Antibody substitutions against a Clostridium acyl carrier protein

The target was acyl carrier protein from Clostridium: MNGGNNMNELEKKYREVLAERLEIDATEIDMKKSFPYDYDIDSLDTVGIMMQLEREFTITLDKENVEKIANVEDLYNLLVNTIDANSSQEA

The starting antibody Fv, numbered sequentially along each chain: VH: QVQLQQSGAELVRPGTSVKMSCKAAGYTSTHSAAGWIKQRPGHGLEWIGDILADVGFVNYNEKFKVKATLTADTSSVTAYMQLSSLTSEDSAIYYCTRGDPSHLGYWGQGTLVTVSA VL: DIVMTQSPSSLAMSVGQKVTLSCKSSQSLFDNPWGRNALAWYQQKPGQSPKMLVYFASTRASGVPDRFIGSGSGTDFTLTISSVQAEDLADYFCQQAIGLTITFGAGTKLELK

Folding the sequences together gives this model.
Amino acid sequence: MNGGNNMNELEKKYREVLAERLEIDATEIDMKKSFPYDYDIDSLDTVGIMMQLEREFTITLDKENVEKIANVEDLYNLLVNTIDANSSQEA
Amino acid sequence: QVQLQQSGAELVRPGTSVKMSCKAAGYTSTHSAAGWIKQRPGHGLEWIGDILADVGFVNYNEKFKVKATLTADTSSVTAYMQLSSLTSEDSAIYYCTRGDPSHLGYWGQGTLVTVSA
Amino acid sequence: DIVMTQSPSSLAMSVGQKVTLSCKSSQSLFDNPWGRNALAWYQQKPGQSPKMLVYFASTRASGVPDRFIGSGSGTDFTLTISSVQAEDLADYFCQQAIGLTITFGAGTKLELK
């Protein structure tokens, strides 16, 4: 549990993007659920999600290995790591 | 019910370009891909590429990267394909598809392209 | 590139007979994270667009008669028509969709005696 909304703001926005793209309620997003098994989406759909995240966060995500992104948490970790890498690079 | 209506047959000369269209009716999702498939007698079905119009992503079969250009208009739910530098090898029926790229549920009626000197 | 090999290239059958069509891939189509076989079957009747029959190797598409049965996994897949009907005269194609690529088999032509 975070000490406030600041620790969850990135995840909250991530969940909102997913909910919009998957056309489901944000409360139905589960970080451990599988994109192909639980949400029935393929690699091209996952690229669509990634590109919406790129616009939302003004970043570039590596789409070359999209087939290795298995679940909601995998993509979230990629997002977090990309944001962190961009911050370090500008320092 | 989803219906994909493709533009009419084309009779064109070698070395020119042709642009065909595929308009979806009854389709409610703004995030689905539009795809294109080439069919020639004796060559079966060849996937050309897919476009995700809402995010501007185009996914080409390497074989067709130079030959084909995929575009779309999200407001009219219309996908387009342009074929350039036409040769007799480009004479074929071209189908558009929509739905999940891993299983293509919706197919247009096809656009016949004939390249003739 | 994944190569899809269909056999036989053609066959002729009588109404009511069981037909088994083969599709083999050069690589496994049962791949994580998918956890499903990324293999679909299509029917194309003369003068018509292809129509999806089966996806994920064994899931029958909506409105497809029960006589069409997809099976197999990994690299070896079959489409069985348990009792061929006159309207089943068509070409049959398998399709893989691993990652972002799509490849079709060369097809099997079904003719009725």

All structures and effects described here were computed by prediction, and none was measured.

In the first trial, the binder with heavy Val55Ala and heavy Phe57His was predicted to underperform the reference, meaning the best design so far. In CDR-H2, Val55 had rested on target Met51, and Phe57 on target Leu44, Val47 and Met51. The variant could not be placed confidently. Reduced hydrophobic contact was a plausible cause, but the two substitutions could not be judged separately.

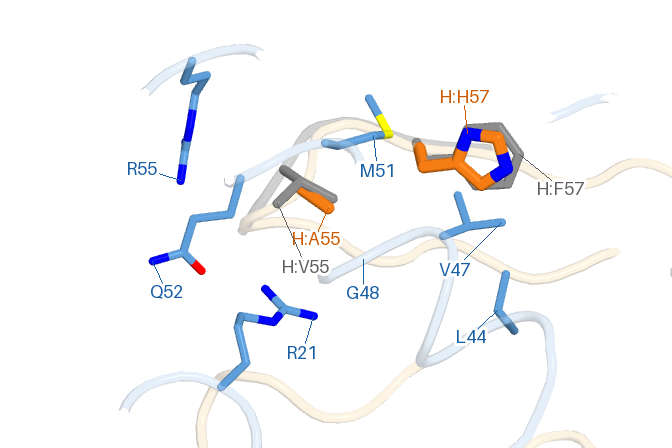
Heavy Val55Ala and Phe57His, overlaid on the earlier pose near target Leu44, Val47 and Met51, with old side chains gray, new ones orange and target residues blue. In every panel, a dashed line is a polar contact in that particular model; the text counts only contacts that most of the models share.

For light Gly99Leu, in CDR-L3, the prediction was a regression from the reference. Glycine had only grazed target Ser43 and Glu67, and leucine gave no reliable pose. A bulky side chain may have crowded the site or strained the loop.

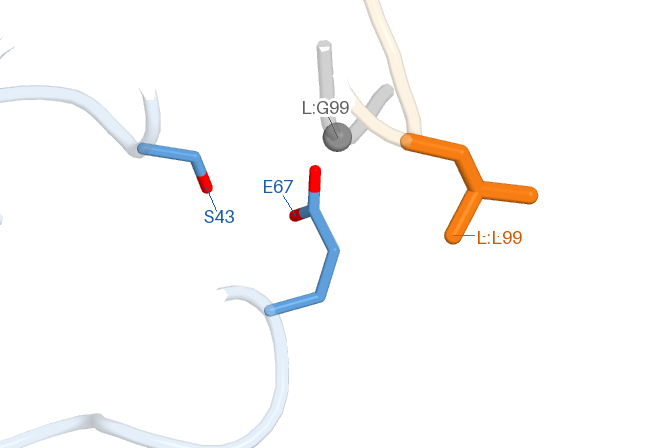
Light Gly99Leu near target Ser43 and Glu67.

Heavy Thr30Tyr, in CDR-H1, yielded a binder expected to grip the target about as firmly as the reference. Threonine had made only glancing contact with target Glu23, so there was probably little to lose. The variant's pose was too uncertain to show what tyrosine did.

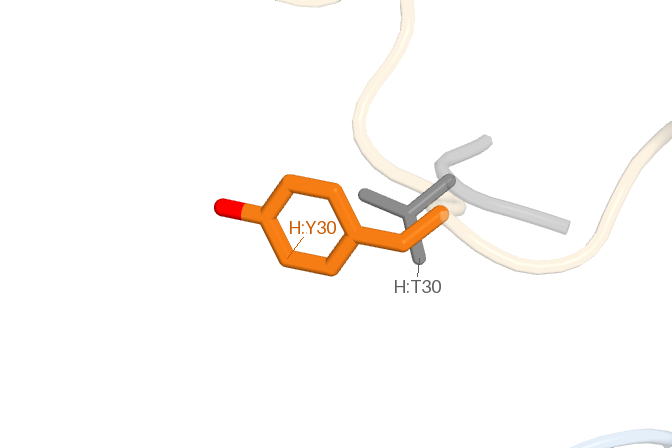
Heavy Thr30Tyr, with no target residue close enough to draw.

The binder with heavy Phe57Ser fell short of the reference in prediction. No dependable pose emerged, but a small polar serine could hardly have covered target Leu44, Val47 and Met51 as the ring had. Made alone, this substitution suggested that Phe57 mattered in its own right.

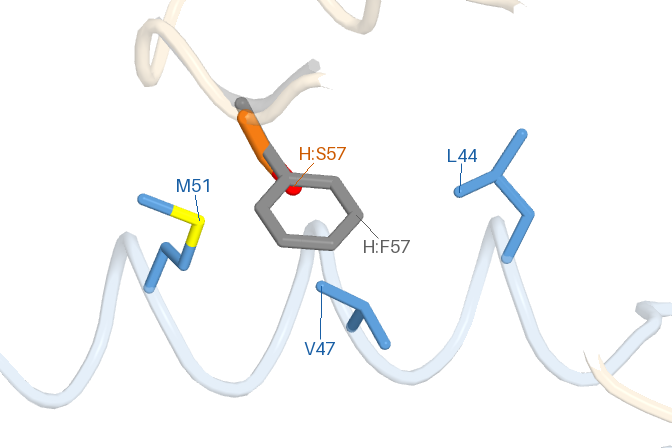
Heavy Phe57Ser, overlaid on the earlier pose beside target Leu44, Val47 and Met51.

With heavy His31Tyr, in CDR-H1, the computed result was essentially no change. Histidine had hydrogen-bonded to target Glu20 and Arg21 and leaned on Arg21. Tyrosine kept the bond to Glu20 and packed against both residues, apparently making up for the lost bond to Arg21.

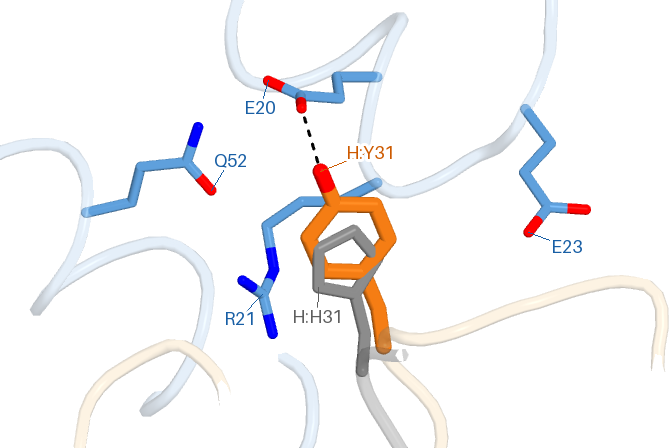
Heavy His31Tyr near target Glu20, Arg21, Glu23 and Gln52.

Light Trp34Ile, in CDR-L1, gave a binder modelled to hold on about as well as the reference. Tryptophan had lain against target Pro36, Asp42 and Ser43, whereas isoleucine retained only Pro36. The large ring's extra reach therefore seemed to add little.

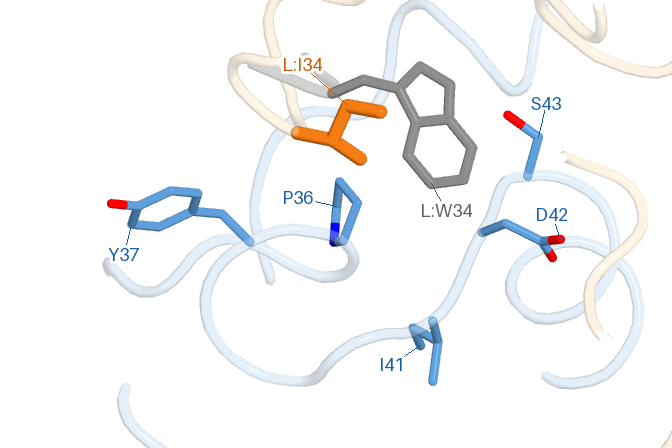
Light Trp34Ile near target Pro36, Asp42 and Ser43.

The binder with heavy Ser102Arg, in CDR-H3, was predicted to outbind the reference. Serine had packed against target Asp42 and formed a backbone hydrogen bond with it. Arginine preserved both interactions and added a hydrogen bond to target Ser43. Its positive charge may also have suited this acidic stretch, although no salt bridge appeared. This design became the reference.

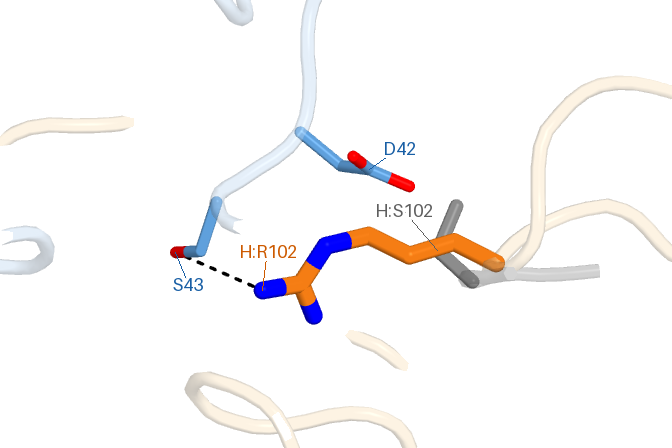
Heavy Ser102Arg beside target Asp42 and Ser43.

Heavy Val55Leu brought a large regression in predicted binding. Valine had combined packing on target Met51 with a backbone hydrogen bond to target Arg55, while the leucine variant had no trustworthy pose. Leucine is also hydrophobic, but it is longer and branches farther from the backbone, so shape probably mattered here.

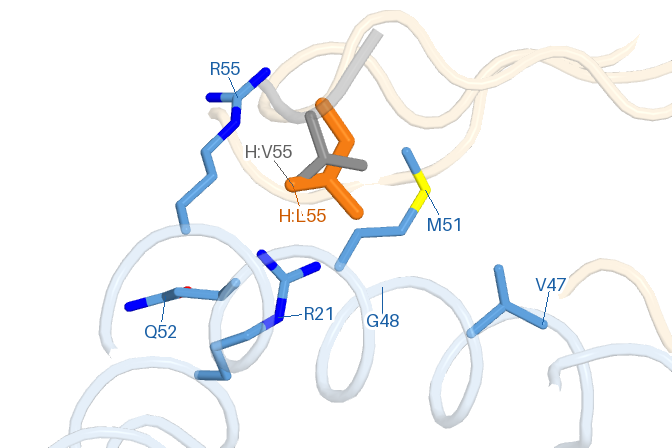
Heavy Val55Leu, overlaid on the earlier pose near target Met51 and Arg55.

Heavy Asp54Glu, in CDR-H2, yielded a binder expected to grip far less firmly than the reference. Aspartate had formed a salt bridge with target Arg21 and a backbone hydrogen bond with target Arg55. With glutamate, the placement became uncertain. The charge was unchanged, which suggested that the extra methylene upset the geometry of the bridge or the loop.

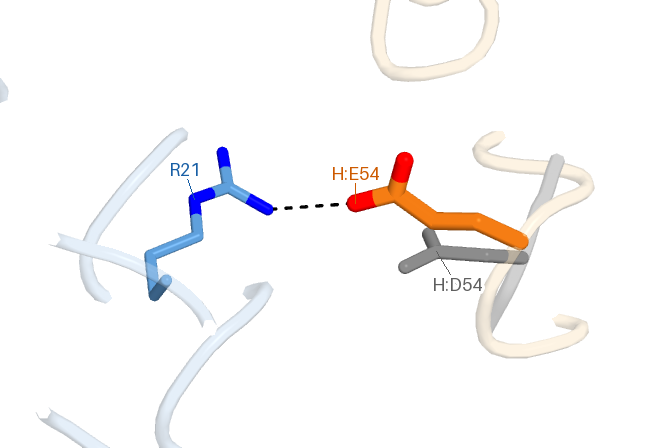
Heavy Asp54Glu near target Arg21.

The binder with heavy Asp54Leu and heavy Arg102Phe was computed to underperform the reference by a wide margin, and could not be positioned with confidence. Leucine could not replace the salt bridge to target Arg21, nor could phenylalanine's ring hydrogen-bond to target Ser43. The result fitted the sensitivity already seen at heavy position 54, but neither substitution could be blamed alone.

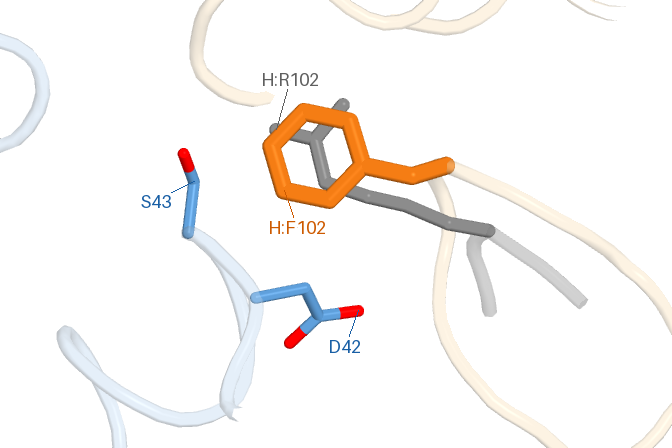
Heavy Arg102Phe, one of this trial's two substitutions, near target Asp42 and Ser43.

For heavy Asp100Lys, in CDR-H3, the prediction was an improvement on the reference. Aspartate had sat close to the like charges of target Asp40, Asp42 and Asp45. Lysine only brushed target Asp40, Ile41 and Asp45, so the gain probably came from replacing repulsion with a favorable charge, even without tight contact. This design became the reference.

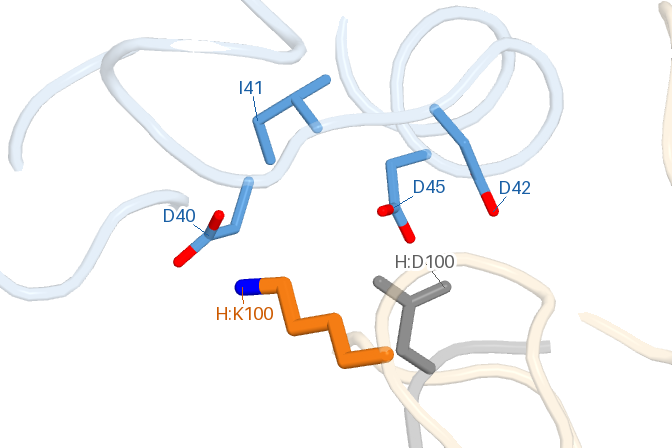
Heavy Asp100Lys near target Asp40, Ile41, Asp42 and Asp45.

Heavy Phe57Ile produced a binder with a weaker modelled grip than the reference. Isoleucine still met target Val47 and Met51 but no longer reached target Leu44, and heavy Leu52 lost its packing on Leu44 too. Taken with the serine result, this suggested that the site needed the ring's breadth as well as its hydrophobicity.

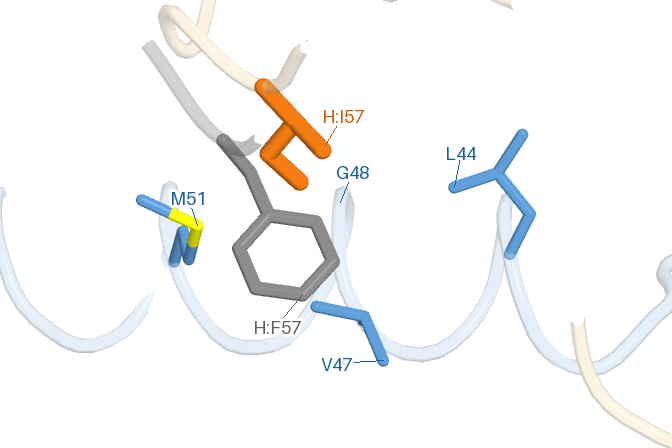
Heavy Phe57Ile beside target Leu44, Val47 and Met51.

The binder with heavy Pro101Ser, in CDR-H3, roughly matched the reference in prediction. Proline had scarcely contacted target Asp42, whereas serine made a hydrogen bond to target Asp40 and a backbone one to Asp42. The cost of shedding water or loosening the loop may have offset these bonds. Proline was retained.

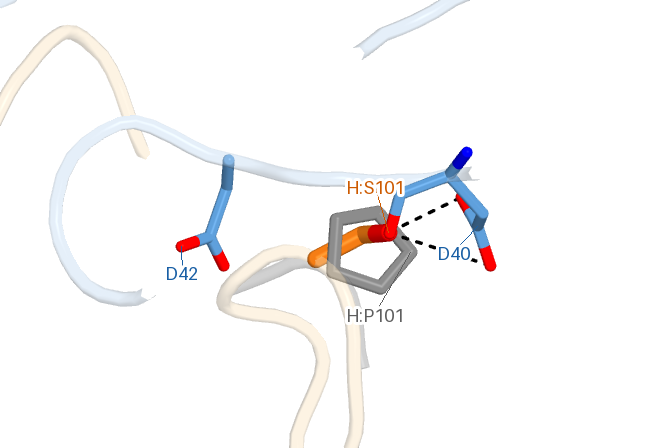
Heavy Pro101Ser near target Asp40 and Asp42.

Light Arg36Lys, in CDR-L1, amounted to no real change in predicted binding. Both long, basic side chains lay against target Tyr37, so they seemed interchangeable there. Heavy Lys100 also gained packing on target Asp45, without evident benefit, and the reference stayed as it was.

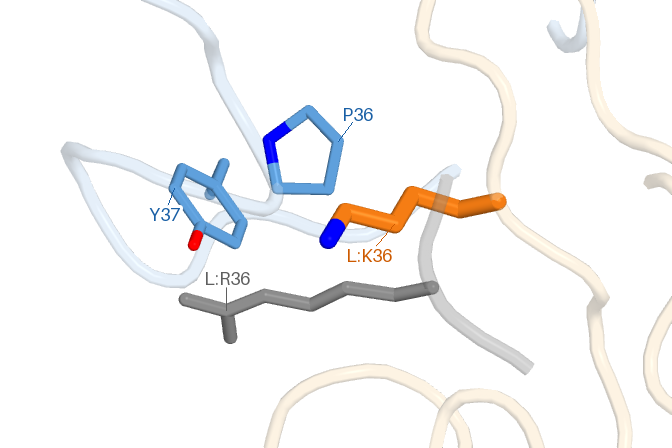
Light Arg36Lys near target Pro36 and Tyr37.

Light Trp34Tyr together with light Ile102Val yielded a binder expected to grip more firmly than the reference. Tryptophan had by then packed on target Pro36, with a backbone hydrogen bond to target Tyr37, while tyrosine settled against target Ser34 and Ala70. Neither residue at light position 102, in CDR-L3, touched the target consistently. The repositioned ring might have helped, but an indirect effect of valine was also possible. Both substitutions entered the reference.

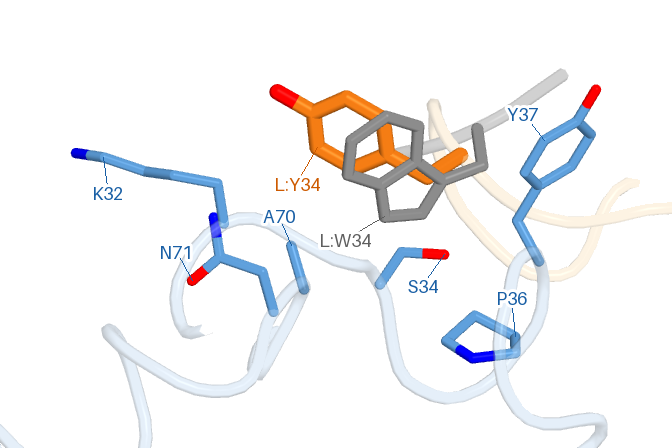
Light Trp34Tyr near target Ser34, Pro36, Tyr37 and Ala70.

The binder with heavy Thr28Val, in CDR-H1, was predicted to outbind the reference and replaced it. Neither threonine nor valine made steady contact with the target, so direct contacts did not explain the gain. Elsewhere, heavy Val55 regained its backbone hydrogen bond to target Arg55, perhaps through a small shift in the loops.

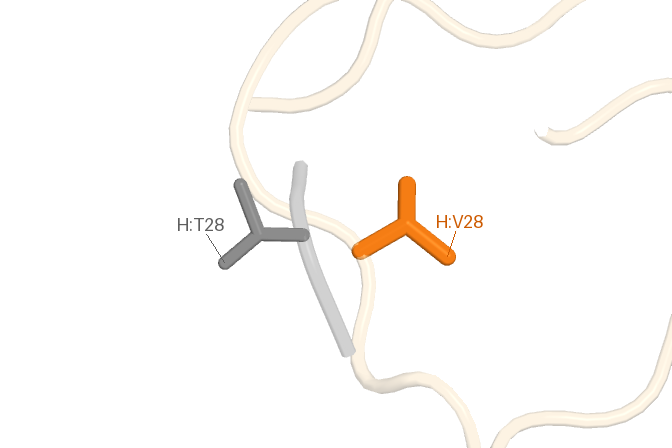
Heavy Thr28Val, with the old binder overlaid on the new pose and no target residue close enough to draw.

The best design overall carried heavy Thr28Val, Asp100Lys and Ser102Arg with light Trp34Tyr and Ile102Val. It was predicted to bind far better than the starting antibody, with moderate confidence in its interface.

Its sequence was: VH: QVQLQQSGAELVRPGTSVKMSCKAAGYVSTHSAAGWIKQRPGHGLEWIGDILADVGFVNYNEKFKVKATLTADTSSVTAYMQLSSLTSEDSAIYYCTRGKPRHLGYWGQGTLVTVSA VL: DIVMTQSPSSLAMSVGQKVTLSCKSSQSLFDNPYGRNALAWYQQKPGQSPKMLVYFASTRASGVPDRFIGSGSGTDFTLTISSVQAEDLADYFCQQAIGLTVTFGAGTKLELK

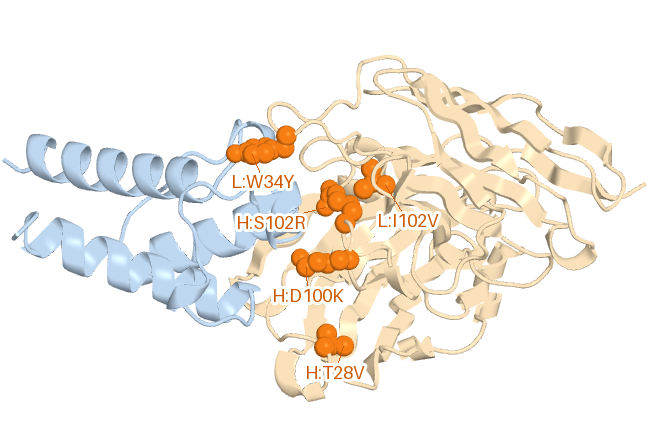
The final complex, with the target pale blue, the binder pale orange and side chains that differ from the start as orange spheres.

The predictions favored well-fitted hydrophobic cover over target Leu44, Val47 and Met51, with a broad phenylalanine at heavy 57 and a compact valine at heavy 55. Heavy Ala33, Leu52 and light Leu100 also packed on this patch, but were never varied. Target Arg21 was best served by the short acid of heavy Asp54, with heavy position 31 accepting histidine or tyrosine beside it.

Facing target Asp40, Asp42 and Asp45, the predictions favored positive charge in CDR-H3. In the final model, heavy Lys100 formed a salt bridge with Asp45 and a hydrogen bond to the backbone of Asp40. Heavy Arg102 had helped when introduced, although its contacts were no longer evident. CDR-L1 was more tolerant: arginine or lysine at light 36 suited target Tyr37, and light Tyr34 ended against target Ser34 and Ala70, hydrogen-bonded to target Asn71. The changes to avoid, by these predictions, were an acid at heavy 100, a longer side chain at heavy 54 or 55, a smaller or polar one at heavy 57, and bulk in place of light Gly99.